Scientist: How does a minibinder grip a surface where greasy side chains lie among arginines and exposed backbone? The target is the type VI secretion system protein ImpF, from Burkholderiales.

Target sequence: MATLLPHAIAPLFERLCADADAPVDSAALDERGLQASIGRELARLLNSRSRLDFEAFERRELTVLDYGLPDFSALSTRSGEDLERLRRAVQRAIARYEPRLQHPRIRIEPAAGTARARIRIEAAISLGLTLRPVQFEIAADPHVLPAEEVS

Starting binder: GISEDIIEMILLFLRFQNFMEDGLSENEAIRKVRKDRKKFSNKELAKELAKYEKKNGKKTSDFSKMSREEILELLAEYYGDEAIKYNYSYVQ

The two are predicted to dock like this:
Amino acid sequence: MATLLPHAIAPLFERLCADADAPVDSAALDERGLQASIGRELARLLNSRSRLDFEAFERRELTVLDYGLPDFSALSTRSGEDLERLRRAVQRAIARYEPRLQHPRIRIEPAAGTARARIRIEAAISLGLTLRPVQFEIAADPHVLPAEEVS
Amino acid sequence: GISEDIIEMILLFLRFQNFMEDGLSENEAIRKVRKDRKKFSNKELAKELAKYEKKNGKKTSDFSKMSREEILELLAEYYGDEAIKYNYSYVQ
Repeated sequence: MATLLPHAIAPLFERLCADADAPVDSAALDERGLQASIGRELARLLNSRSRLDFEAFERRELTVLDYGLPDFSALSTRSGEDLERLRRAVQRAIARYEPRLQHPRIRIEPAAGTARARIRIEAAISLGLTLRPVQFEIAADPHVLPAEEVS
Repeated sequence: GISEDIIEMILLFLRFQNFMEDGLSENEAIRKVRKDRKKFSNKELAKELAKYEKKNGKKTSDFSKMSREEILELLAEYYGDEAIKYNYSYVQ
């Protein structure tokens, strides 16, 4: 029986990671749940470090092996050029790794005297047959350690 | 190296796929993956690599001489994009 309210299906990874006794036959997310799910994935993505530097990240076709953002700890928040490099990298990362966001628009808001970059994301998400505007604000720590190698 | 989160995603996806190939429905496979959090051994990972290489006509490698890191990087190369694609697909 179809519901009266629009919903989306939780990503497979979230469904695989849920508690063993959680429902599996309908991992339905309402609008609030969908936004929370996307927010979690954005925070993970923007706080992971890609193995590529900025030049390679912009130039290459991105694969799962390149997940994350290039190391941006050396960028100057006073440089418009540096902020634009970061903005473009964020745009590419979202386009590749978070496809639930449609038409993302990215702004980088540097905060003087802080290590964190504030990344504002405006986009649309599909919920049922409608597009809904959404906004996210993600704090990205430029000093996140590189991903550990699996041994 | 590859993000540990990406490695975990790929390993969960492989376990899910293996249950589906065994004939389980998607929901049954998800339940089993949730209950069975055991790590893959290198032998088990090598079996998945060999299966992929045979299916795709690639030369069979001697995985017994590869480190776990090398095996996991190859798994990410083979299965990573499919895992991302399936992460956002609707269930049938």

Colleague: It has to match both kinds of chemistry. The structures and binding changes here are all computed, not measured. Each step is compared with the reference, the best design so far.

Scientist: Take binder mutations N27T and G80M. N27 rests on target V24 and D25, while G80 grazes V64.

Colleague: Predicted binding is reduced. T27 keeps only V24, and M80 still just grazes V64. Losing D25 may matter, but either mutation could be responsible.

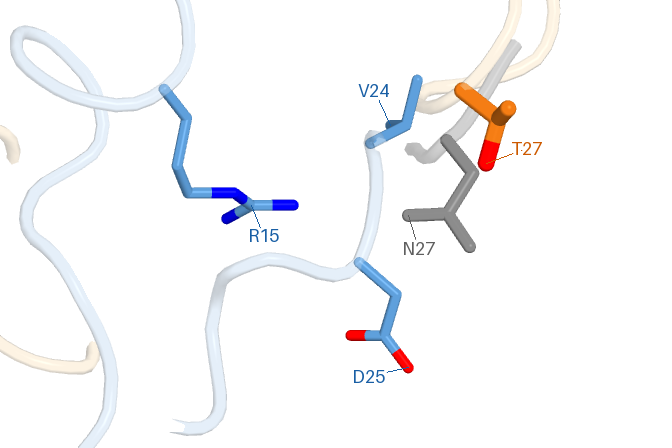
N27T near target R15, V24 and D25, with the old side chain gray, the new one orange and target residues blue. Only one of the repeated predictions is pictured each time, with dashes for its possible hydrogen bonds; a bond that most other predictions lack is treated as absent in the text.

Scientist: What about L12F with R68M? Binder L12 lies against target F13 and L16, and R68 against S151.

Colleague: Predicted binding is essentially unchanged, so neither is kept. F12 trades F13 for C17, M68 has no lasting contact, and binder D5 stops packing on target R44.

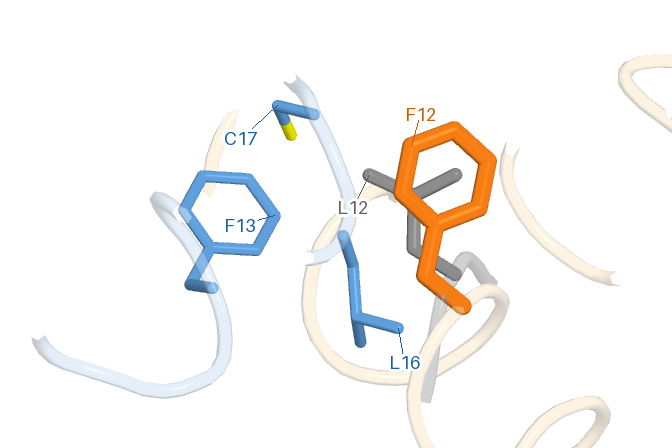
L12F beside target F13, L16 and C17.

Scientist: Next come K85D, in the binder's fourth helix, and V91Y, in its tail. Neither original residue holds a steady contact.

Colleague: Predicted binding is improved, making this the reference. D85 forms a salt bridge with target R96, while Y91 hydrogen-bonds to the I9 backbone and leans on R100. Both plausibly help, one by reversing a charge near an arginine, the other by reaching farther.

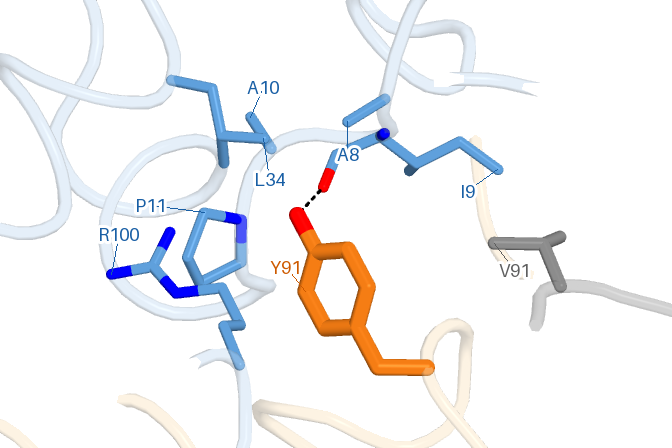
V91Y near target I9 and R100, with the old binder laid onto the new pose.

Scientist: And R37Q? This loop arginine hydrogen-bonds to the target backbone at L16, C17 and A18.

Colleague: The step leaves predicted binding about the same, and R37 stays. Q37 makes no persistent contact, so those bonds seem dispensable.

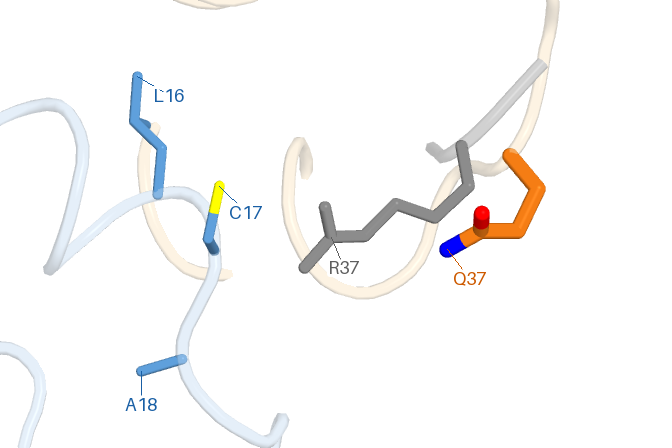
R37Q by target L16, C17 and A18.

Scientist: Consider A76K with Y88E. A76 brushes target V64 and L65. Y88 sits against P11, P99 and R100 and hydrogen-bonds to E98.

Colleague: The pair reduces predicted binding. K76 meets L65 and E88 pairs with R96, but the pose shifts and binder D5 loses its salt bridge to R44. A new charge pair probably cannot replace the ring, though K76 may share the blame.

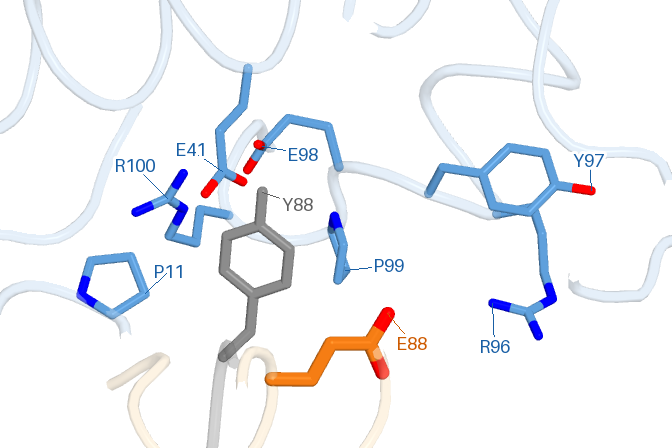
Y88E among target P11, R96, E98, P99 and R100.

Scientist: Suppose Y88M replaces that same tyrosine, alongside D5E. D5, in the first helix, has its salt bridge to target R44.

Colleague: Again, predicted binding is reduced. E5 touches R44 without the bridge and hydrogen-bonds to S48, while M88 retains only P99. Binder D85's bridge to R96 and binder N87's backbone-to-backbone bond with L12 also disappear.

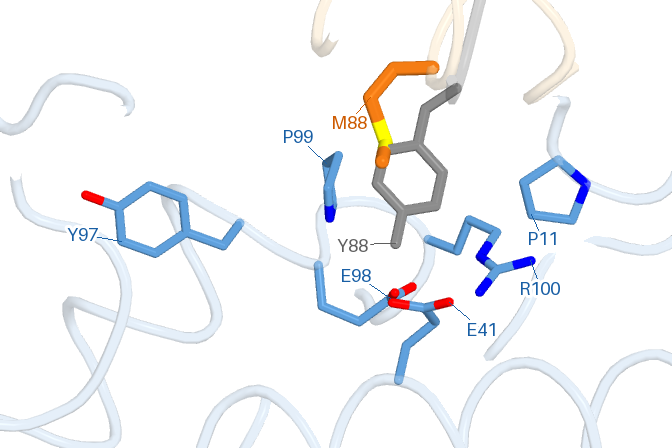
Y88M near target P11, E98, P99 and R100.

Scientist: What does D5E do alone to the pairing with R44?

Colleague: Predicted binding is effectively unchanged, and D5 remains. E5 keeps the salt bridge, so either acid appears to serve. That points to Y88M as the main cost in the previous step.

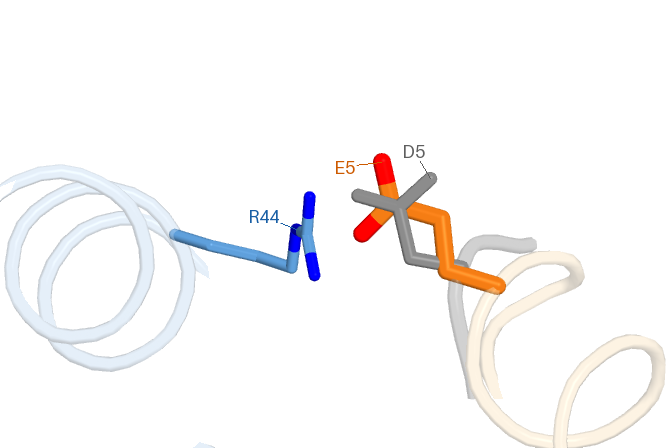
D5E facing target R44.

Scientist: How about I84L? This fourth-helix isoleucine contacts target V64 and Y97.

Colleague: It improves predicted binding and joins the reference. L84 touches only Y97, but binder E73 gains a salt bridge with target R51, and Y91 reaches A8. Moving the side chain's branch outward may let the helix settle better.

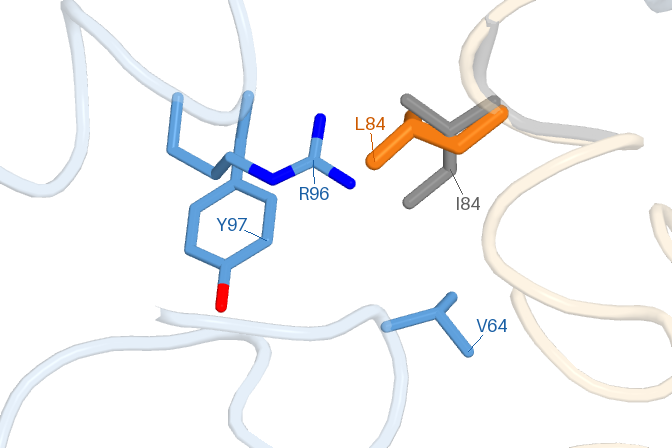
I84L beside target V64, R96 and Y97.

Scientist: Then R34Y, in the second helix? R34 hydrogen-bonds to the target backbone at R15, D19 and A22, and lies along A18 and A20.

Colleague: Here predicted binding is reduced. Y34 covers A18, D19 and A20 but bonds only to the A20 backbone. One hydroxyl presumably cannot match arginine's fan of hydrogen-bond donors.

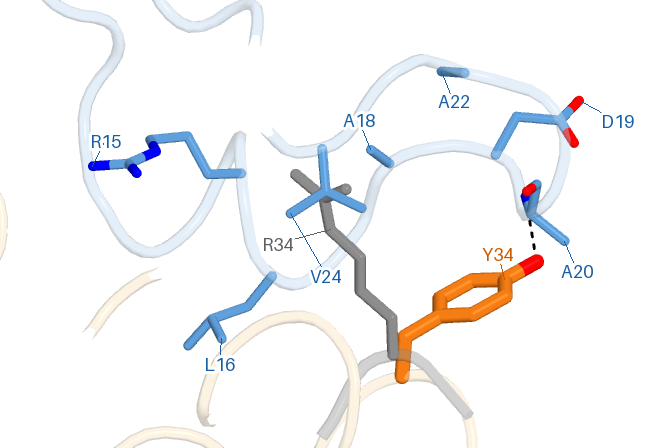
R34Y with target R15, A18, D19, A20 and A22.

Scientist: Now D5K with L84I, where D5 pairs with target R44 and L84 rests on Y97?

Colleague: Together they reduce predicted binding. K5 puts a positive charge beside R44, and I84 touches V64 instead of Y97. Repulsion is a likely cost, but the step also undoes a favorable mutation.

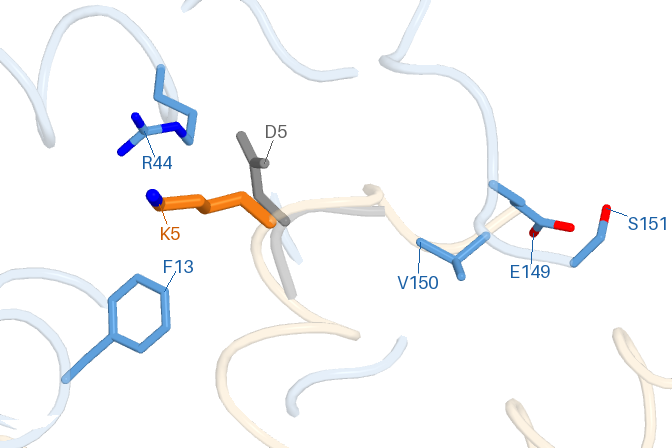
D5K next to target R44.

Scientist: What happens with D81T? D81 touches target T63, hydrogen-bonds to the V64 backbone and forms a salt bridge with R96.

Colleague: Predicted binding is reduced. T81 hardly reaches R96, and binder D5's bridge to R44 goes too. The carboxylate seems to tie two parts of the target together in a way neutral threonine cannot.

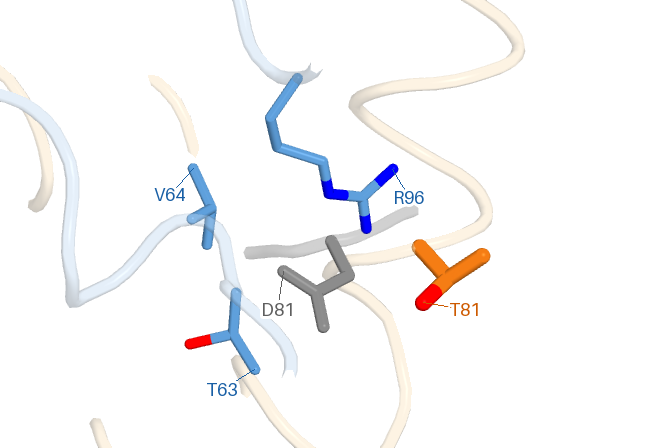
D81T near target T63, V64 and R96.

Scientist: And E8L with R31K? Binder E8 lies on target F13, and R31 on V24.

Colleague: With these, predicted binding is improved, and both enter the reference. Each keeps its partner, so the contacts don't explain the gain. Leucine may suit an aromatic neighbor better than glutamate does, but neither mutation appears alone.

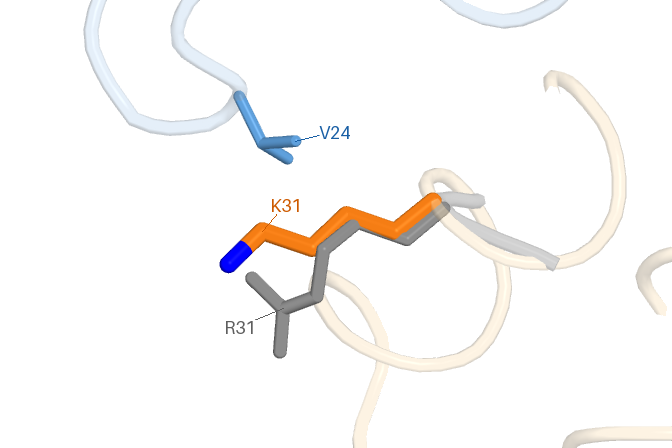
R31K beside target V24.

Scientist: Take V33Y, where the second-helix valine meets target L16.

Colleague: That reduces predicted binding. Y33 still touches just L16, leaving the cause unclear. Perhaps the ring adds bulk with nothing more to grip.

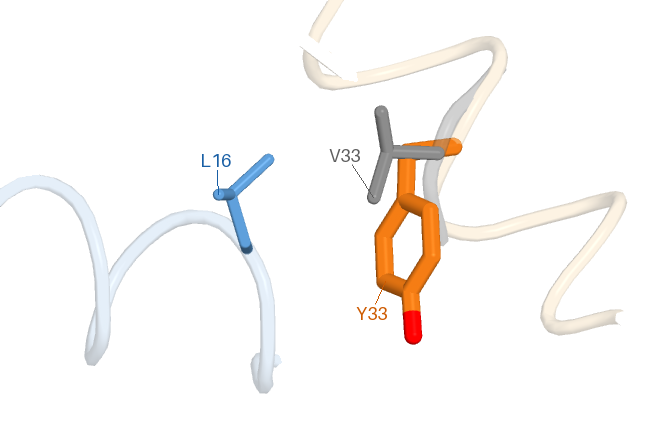
V33Y against target L16.

Scientist: What of Y88W, given the tyrosine's packing on target P11, P99 and R100 and its bond to E98?

Colleague: Predicted binding is reduced. W88 contacts all of them but lacks the hydrogen bond, and binder Y91 loses its hold on target S126. Every replacement at 88 drops the E98 bond, suggesting that the hydroxyl matters along with the ring.

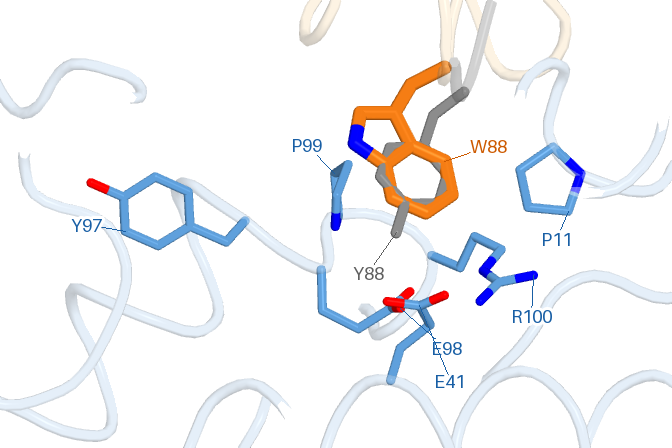
Y88W among target P11, E98, P99 and R100.

Scientist: And V33L with N87L? V33 touches target L16. N87's side chain hydrogen-bonds to the backbone of target L12 and F13, and its own backbone bonds to L12.

Colleague: Predicted binding is sharply reduced. L33 stays on L16. L87 packs against L12 and F13 and bonds to them backbone to backbone, but its side chain cannot hydrogen-bond. Neighboring Y88 also loses E98 and P99. Removing the amide is the likelier cause, though V33L may contribute.

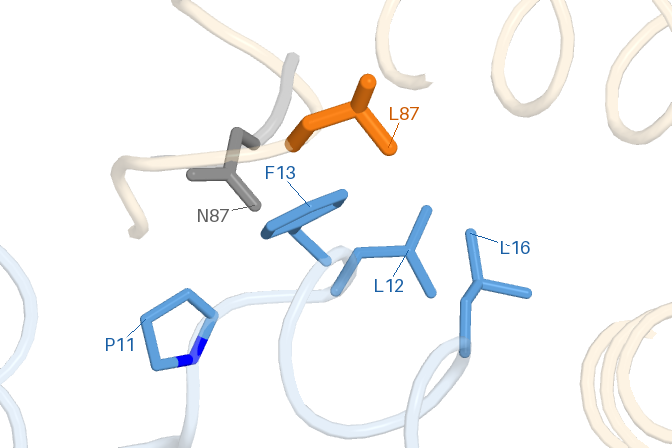
N87L by target P11, L12, F13 and L16.

Scientist: Which design comes out best overall?

Colleague: The one carrying K85D, V91Y, I84L, E8L and R31K. Its predicted binding is greatly improved over the start, and its interface is modelled with confidence.

Final binder: GISEDIILMILLFLRFQNFMEDGLSENEAIKKVRKDRKKFSNKELAKELAKYEKKNGKKTSDFSKMSREEILELLAEYYGDEALDYNYSYYQ

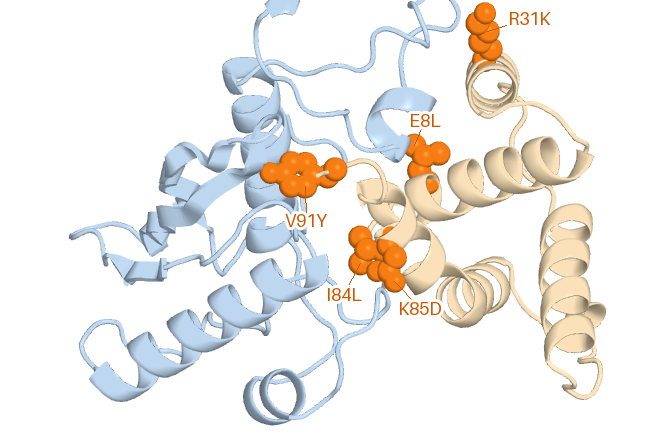
The final complex, with the target pale blue, the binder pale orange and side chains that differ from the start as orange spheres.

Scientist: So what does this target want?

Colleague: The predictions favor nonpolar binder residues at 8, 9, 12, 16, 30 and 33 over target L12, F13 and L16, with leucine at 84 against Y97. They favor acids at 5, facing R44, and at 81 and probably 85, facing R96. Exposed target backbone suits R34, apparently N87, and perhaps Y91, while position 88 prefers tyrosine against P11, E98, P99 and R100. They argue against a positive charge at 5, threonine at 81, a bulky ring at 33, and trading the hydrogen bonds of 34, 87 or 88 for packing alone.